# Design review: a minibinder against a bacterial phosphotransferase

Target phosphotransferase: MRYLRGNLHGHSTHSDGIHPPEQVASIYKSLGYDFICLSDHLWNNPRFSAQTVLDASFLNTETFIVIPSAELHCFGKKYDQDSLWHILANGLPFDFKMARKNETVFELVSRAKSAGAFVTIAHPEWYSMTTDEALQVSHAHGVEIYNHSCRIGSGRSSGVAVVDTLLQEGHRISITATDDSHFKMPDAGGGWVMVASNSYTADDIVSALKGGQHYSSSGVEINDLYVDNGVLFLNCSPAMNITLCGAGHFAKSVNGMNISKAEFDLTQLKTPWFRITINDAGGRMAWSNPYWLEDIF

Starting minibinder, 87 residues: MPGYIRLRLDGDDDEFYRRNALRRFRRELRDLFEDFAEYVRYFIRRFRRADRRERRRALREFREYVRDHFRYFARILRRYYPKIFER

Folding the sequences together gives this model.
Amino acid sequence: MRYLRGNLHGHSTHSDGIHPPEQVASIYKSLGYDFICLSDHLWNNPRFSAQTVLDASFLNTETFIVIPSAELHCFGKKYDQDSLWHILANGLPFDFKMARKNETVFELVSRAKSAGAFVTIAHPEWYSMTTDEALQVSHAHGVEIYNHSCRIGSGRSSGVAVVDTLLQEGHRISITATDDSHFKMPDAGGGWVMVASNSYTADDIVSALKGGQHYSSSGVEINDLYVDNGVLFLNCSPAMNITLCGAGHFAKSVNGMNISKAEFDLTQLKTPWFRITINDAGGRMAWSNPYWLEDIF
Amino acid sequence: MPGYIRLRLDGDDDEFYRRNALRRFRRELRDLFEDFAEYVRYFIRRFRRADRRERRRALREFREYVRDHFRYFARILRRYYPKIFER
């Protein structure tokens, strides 16, 4: 079993990125990534979008793959200039169709899931996603908790509010960190997922993502995370803060100048779910997926 | 065992992931049928509120959904039980 480093959200000249797919793959390979998703916009607007899911399978090797993907759109999103939802789908068939004119975001997420994709809510802070909007897409697999392009371009990188809202409403979602690279800024290599996969195949990677068999990072490594006798054990790269976040304002934290491990007694937690957030001295992070106490005990 | 946490990236338990192929299949299958049930509930709500023209559209879209959803089911079967498709 290996943990593969991947970017789930990125653009090429197939839509509004500045590099052809071959160059995007070459750059990510040199950055130490094991896979990427060329998730070019899929929408009927020639100013910024593609008409098809890109087939870049000619770039695949035994140790690097490109997973067919798209950033999907449909009408109805508040605070977007064109009123478009942004929904990320990783692992799409090449003939997957863009949204129909009257397709709702609920239907679009459902259809992408039925196509076999891992479906996430993209950059919710970017366009001020409301609680009511988040609930319309609560059946997505996950939420982009970190978008690197949005951090450096607009200061709106976080998905925490939407993640925690959906968790508090009882939805079992996962978390991702991505680049959303276009290369119009130095927006590549800032966010990734580490995915437990048996192989360099799209099916295995997508299946692992749907099973929550990953963590998210902007630079911190999670080396070990397990439960033994009701205690959660964590090992990580050097950090200054390790926090167990739960419902509402529930939290337990460990702070120090150079810490690399933490233990949390789960038997006394007063929260139905938790997730781990780690911060290092340079402001880089790691995020575990959420875990539900009822699934543990 | 959906609450089982095992994220061991260094010196990880490869046996956990190999032995869990059956658990992974069962999870994917459960999720597939839960998604179907959720879409059926959505379709019923949409159909009740629709006029005759929109009911025809809703039915057409439901048939397309069912087709795509069971093609996805067949892909899951091919991944975990490829011998079913050897002939």

The binder's two helices lie across the target surface around Phe106, Glu107, Lys113, Ser114 and Ser207. Its N-terminal loop reaches a second patch, formed by target Tyr3, Tyr215, Leu225 and Tyr291.

All structures and outcomes here are a model's predictions, plausible but not measured. Each variant mutates the parent, meaning the best binder so far.

## Glu38→Leu

Glu38, in helix 1, rests against target Phe106 and His139. With leucine, predicted affinity is much higher, and this variant becomes the parent. Leu38 keeps both neighbours, so the likely benefit is a nonpolar side chain replacing a charge beside an aromatic ring. Binder Asn20 also gains hydrogen bonds to target Gln213.

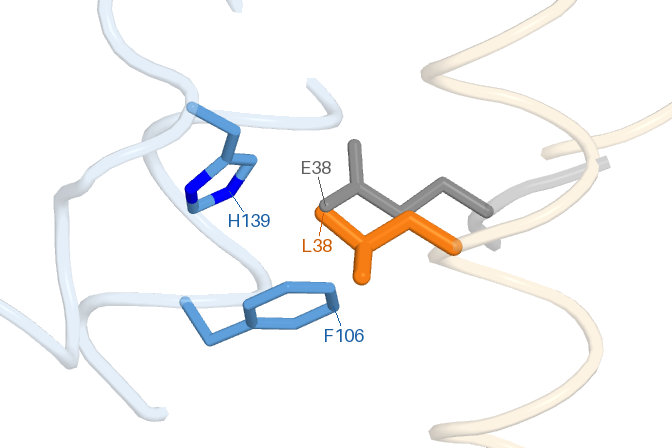
Glu38→Leu, with the old side chain gray, the new one orange, and target Phe106 and His139 blue. Throughout, dashed lines are the polar contacts of just the one model drawn; a bond that most other predictions lack is treated as absent in the text.

## Ile5→Lys

Loop residue Ile5 touches target Tyr291 and makes a backbone hydrogen bond with target Tyr226. Predicted affinity is much lower, and the parent stays. Lys5 finds no stable partner and the binder shifts, probably because a charge suits this hydrophobic patch poorly.

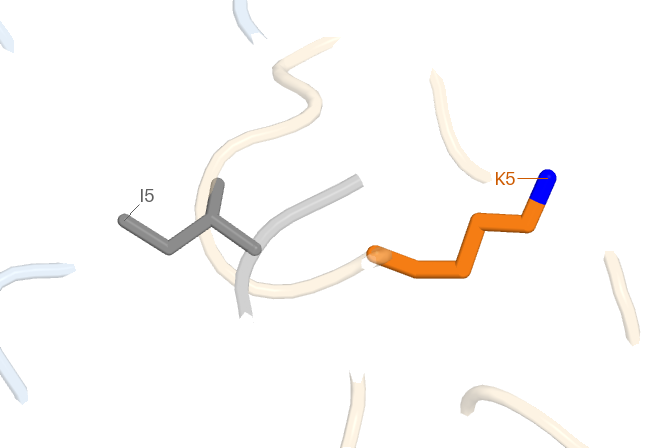
Ile5→Lys, with the old binder overlaid on the new pose and no target residue near enough to draw.

## Ile5→Val/Tyr17→Ala/Arg24→Leu/Glu61→Leu

In the parent, Ile5 meets target Tyr291, Tyr17 and Arg24 hydrogen-bond to target Asn198 and Gln213 respectively, and Glu61 pairs with target Arg100. The combination leaves predicted affinity about the same and is not kept. Val5 sits against target Leu225 and Tyr291, and Leu24 against target Gly211 and Gln213, while Ala17 loses contact and Leu61 nearly does. Gains and losses may cancel.

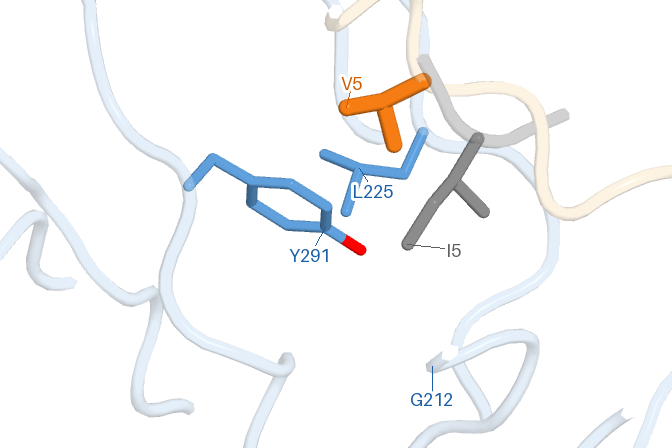
Ile5→Val beside target Gly212, Leu225 and Tyr291.

## Tyr72→Asn

Tyr72, in helix 2, lies over target Ser114 and Gly116 and hydrogen-bonds to target Lys210. The variant has much lower predicted affinity and is dropped. Asn72 bonds to the backbone of target Ser114, but apparently cannot replace the ring's breadth and reach.

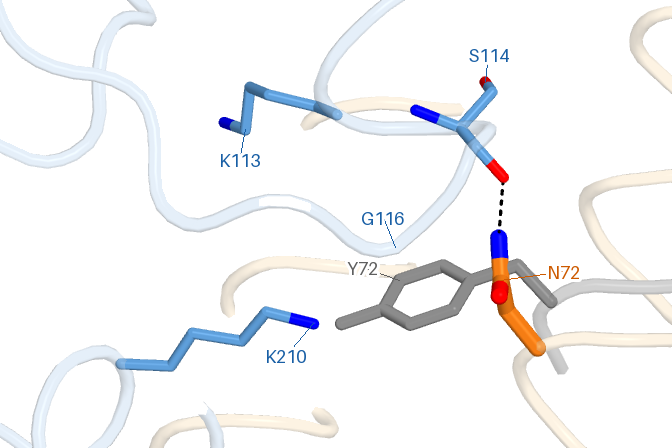
Tyr72→Asn with target Lys113, Ser114, Gly116 and Lys210.

## Tyr4→Ile

Tyr4, in the loop, only grazes target Val227. Predicted affinity hardly moves, so the parent stands. Ile4 leans on target Asp295, a contact that seems to add little.

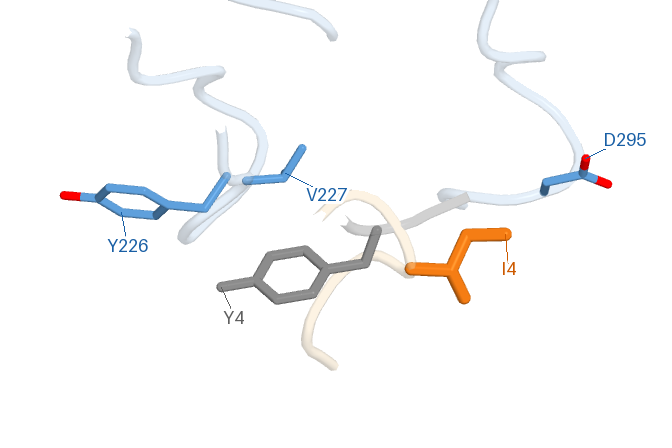
Tyr4→Ile near target Tyr226, Val227 and Asp295.

## Phe16→Tyr/Glu28→Tyr/Asp35→Arg/Glu61→Phe

Phe16 touches target Met1, while the helical acids Glu28, Asp35 and Glu61 form salt bridges with target Lys210, Lys113 and Arg100 respectively. Predicted affinity is far lower, and the parent is retained. The model cannot place this binder reliably, leaving no contacts to interpret. Removing these acids and putting arginine near target Lys113 plausibly spoils the charge match, though no single mutation can be blamed.

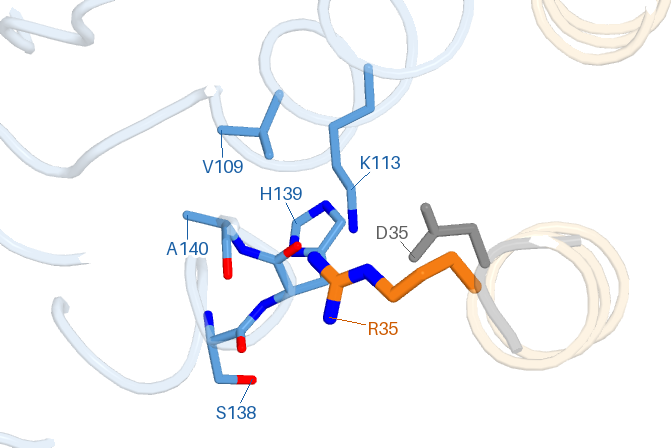
Asp35→Arg, with the variant overlaid on the parent's pose near target Val109, Lys113 and His139.

## Arg6→Met/Asp12→Leu/Tyr42→Glu/Glu64→Gln

In the loop, Arg6 contacts target Tyr226 and Asp12 contacts target Met1. On the helices, Tyr42 touches target Phe106 and hydrogen-bonds to target Thr104 and Glu107, while Glu64 pairs with target Arg100. Together the mutations give much lower predicted affinity and are discarded. Met6 and Leu12 gain packing, but Glu42 keeps only target Phe106, Gln64 disengages, and binder Ile5 leaves target Tyr291. These losses probably outweigh the gains.

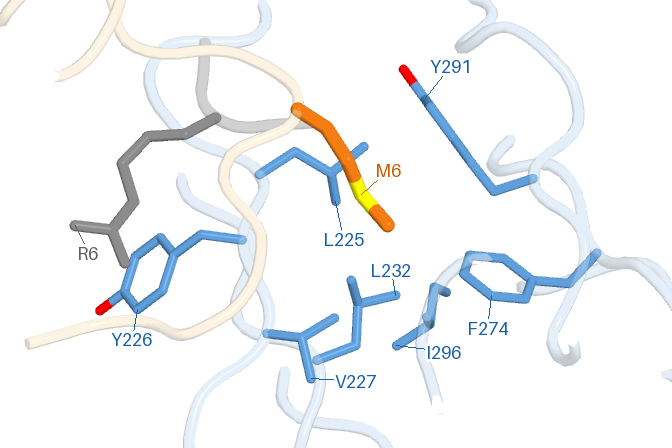
Arg6→Met, with the old binder overlaid on the new pose near target Leu225, Leu232, Tyr291 and Ile296.

## Tyr42→Arg

Here Tyr42, the helix 1 partner of target Thr104, Phe106 and Glu107, changes alone. Predicted affinity is much lower, and tyrosine stays. Arg42 touches target Phe106 but forms no salt bridge with target Glu107. The lost hydrogen bonds suggest that geometry matters more here than opposite charge.

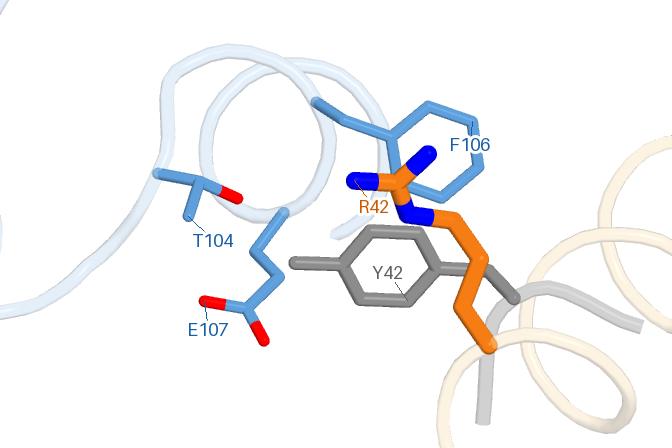
Tyr42→Arg beside target Thr104, Phe106 and Glu107.

## Ile5→Trp

Ile5, next to target Tyr291, gives way to a much larger side chain. Predicted affinity is essentially unchanged, and the mutation is not adopted. Like valine, Trp5 contacts target Leu225 and Tyr291, suggesting that hydrophobic character matters more than size.

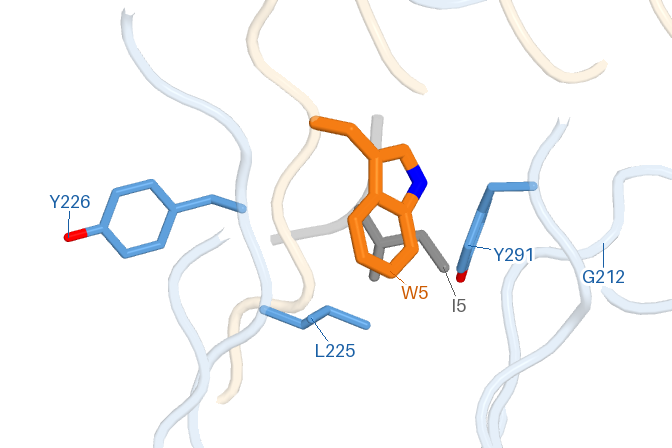
Ile5→Trp with target Gly212, Leu225, Tyr226 and Tyr291.

## Arg27→Tyr/Glu61→Phe

Arg27, in helix 1, hydrogen-bonds to the backbone of target Gly211. Glu61, in helix 2, pairs with target Arg100 but also lies near the like-charged target Glu107. Predicted affinity is higher, and both mutations enter the parent. Tyr27 rests on target Gly211, Phe61 lies against target Arg100 and Glu103, and binder Arg57 takes over from binder Arg46 in bridging to target Glu107. Relieved repulsion plus aromatic packing may explain the gain, but neither mutation is isolated, and earlier combinations replacing Glu61 bring no benefit.

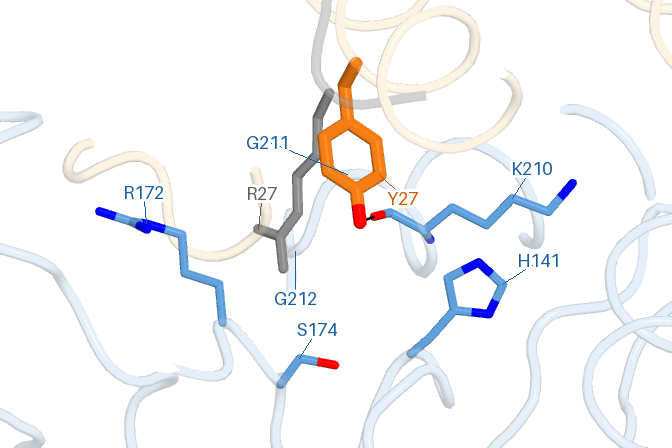
Arg27→Tyr near target His141, Arg172, Lys210 and Gly211.

## Leu9→Gly/Arg57→Glu

Loop residue Leu9 nestles against target Tyr3, Tyr215 and Asn223, and Arg57 pairs with target Glu107. This variant comes out lower in predicted affinity and is set aside. Gly9 has no lasting contact, and Glu57 hydrogen-bonds to target Asn102 instead. Either lost packing or the charge reversal could be responsible.

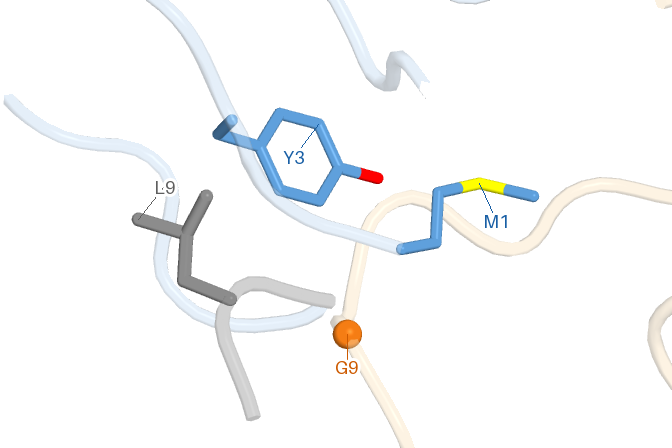
Leu9→Gly, with the old binder overlaid on the new pose beside target Met1 and Tyr3.

## Asp13→Ser/Tyr72→Asn

Loop residue Asp13 has no regular partner, whereas Tyr72 engages target Ser114, Gly116 and Lys210. Predicted affinity is far lower, leaving the parent in place. Ser13 remains unengaged, and Asn72 touches target Ser114 and bonds to the backbone of target Lys113. Given its effect alone, Tyr72→Asn is the likely cause.

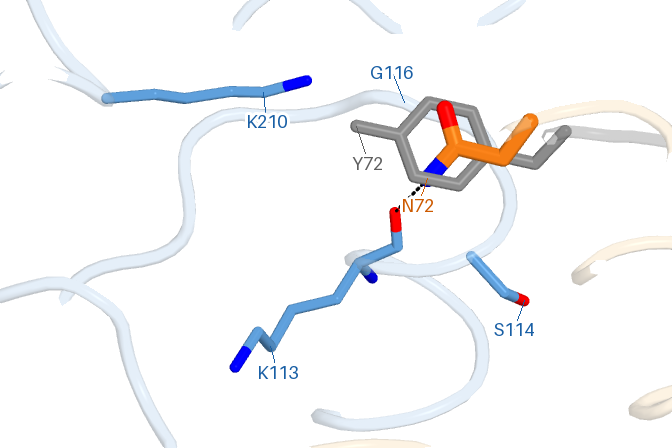
Tyr72→Asn among target Lys113, Ser114, Gly116 and Lys210.

## Tyr4→Val/Tyr42→His/Ala58→Leu/Arg79→Phe

Tyr4 brushes target Tyr291, and Tyr42 hydrogen-bonds to target Thr104 and Glu107. In helix 2, Ala58 lacks a stable contact, while Arg79 touches target Asp203 and pairs with target Asp204. The set yields higher predicted affinity and becomes the parent. Unlike glutamate or arginine, His42 preserves the tyrosine's hydrogen bonds, and it adds packing against target Thr104. Phe79 lies on target Asp203 and Ser207, while Val4 and Leu58 make only glancing contact. His42 and Phe79 are plausible contributors, but the credit cannot be divided.

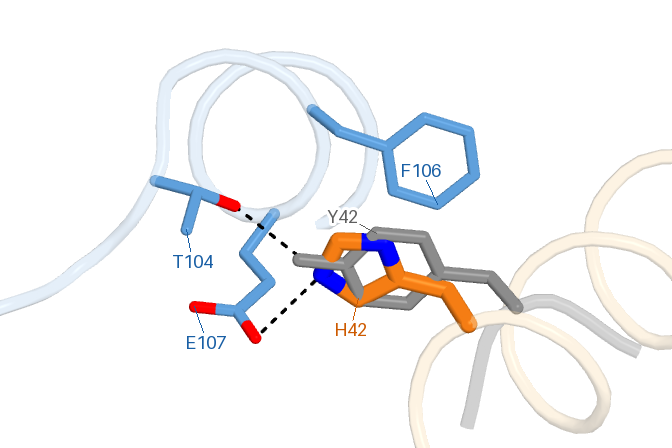
Tyr42→His beside target Thr104, Phe106 and Glu107.

## Asp10→Ser

Asp10, in the loop, makes no persistent contact with the target. Predicted affinity stays level, and the parent remains. Ser10 is equally unengaged, which probably explains the result.

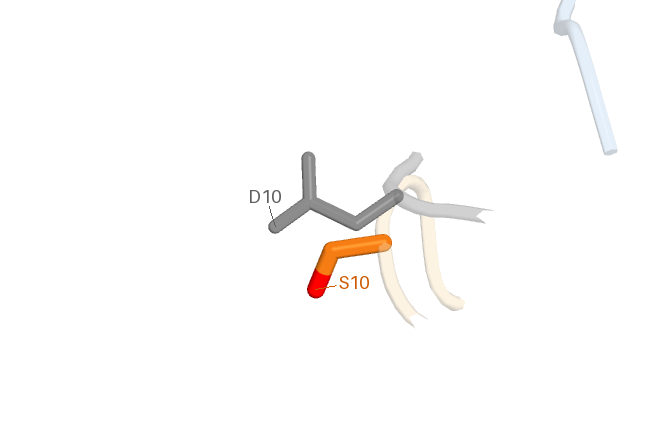
Asp10→Ser, with no target residue near enough to draw.

## Arg8→Val/Asn20→Ile

Arg8 forms a salt bridge with target Asp224 and a backbone hydrogen bond to target Tyr3, and Asn20 bonds to target Gln213. There is little change in predicted affinity, and neither mutation is kept. Val8 loses contact and Ile20 meets target Met1, so the polar links appear dispensable or compensated.

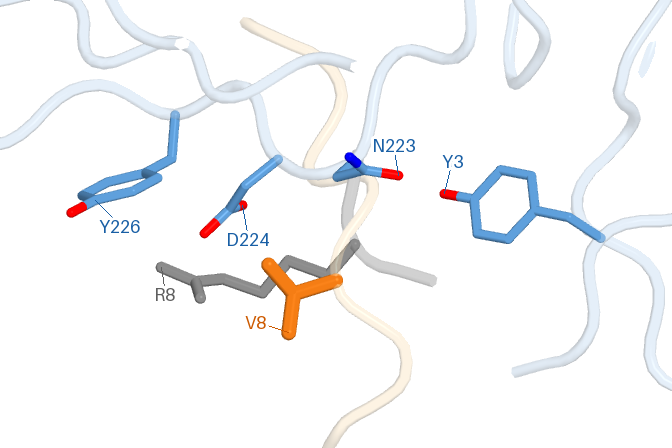
Arg8→Val near target Tyr3, Asn223, Asp224 and Tyr226.

## Arg6→Gln

Arg6 now only skims target Tyr3 and Leu225. Predicted affinity is similar, so arginine stays. Gln6 lightly touches the same residues and target Tyr226, consistent with a peripheral role.

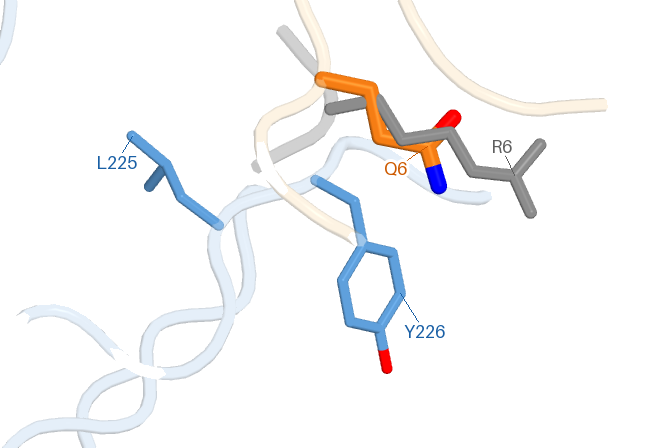
Arg6→Gln beside target Leu225 and Tyr226.

## The resulting design and what the target favors

The best design carries Tyr4→Val/Arg27→Tyr/Glu38→Leu/Tyr42→His/Ala58→Leu/Glu61→Phe/Arg79→Phe. Its predicted affinity is much higher than the starting design's, and its interface is modelled with confidence.

Final sequence: MPGVIRLRLDGDDDEFYRRNALRRFRYELRDLFEDFALYVRHFIRRFRRADRRERRRLLRFFREYVRDHFRYFARILRFYYPKIFER

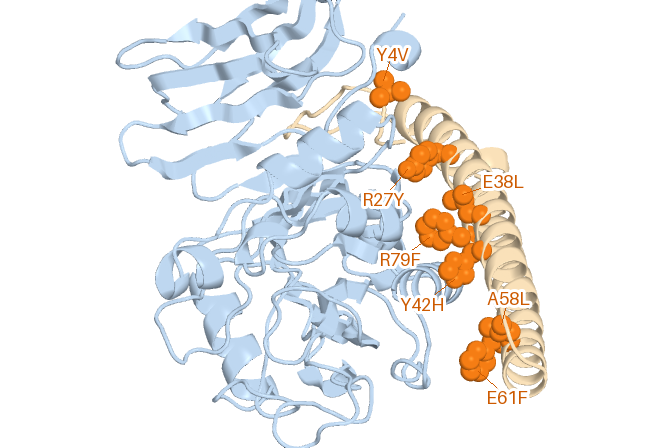
The final complex, with the target pale blue, the binder pale orange and side chains that differ from the start as orange spheres.

On the binder's helices, the predictions favor leucine at 38 against target Phe106, a hydrogen-bonding ring (histidine or tyrosine) at 42 for target Thr104 and Glu107, and tyrosine at 72 over target Ser114 and Gly116. Aromatics at 27, 61 and 79 are supported only in combination, as is keeping the acids at 28, 35 and 64 opposite target Lys210, Lys113 and Arg100.

In the binder's loop, they favor a hydrophobic residue at 5, with latitude in size, and probably leucine at 9, while positions 4, 6, 8 and 10 appear more tolerant. They argue against lysine at 5, asparagine at 72, and arginine or probably glutamate at 42.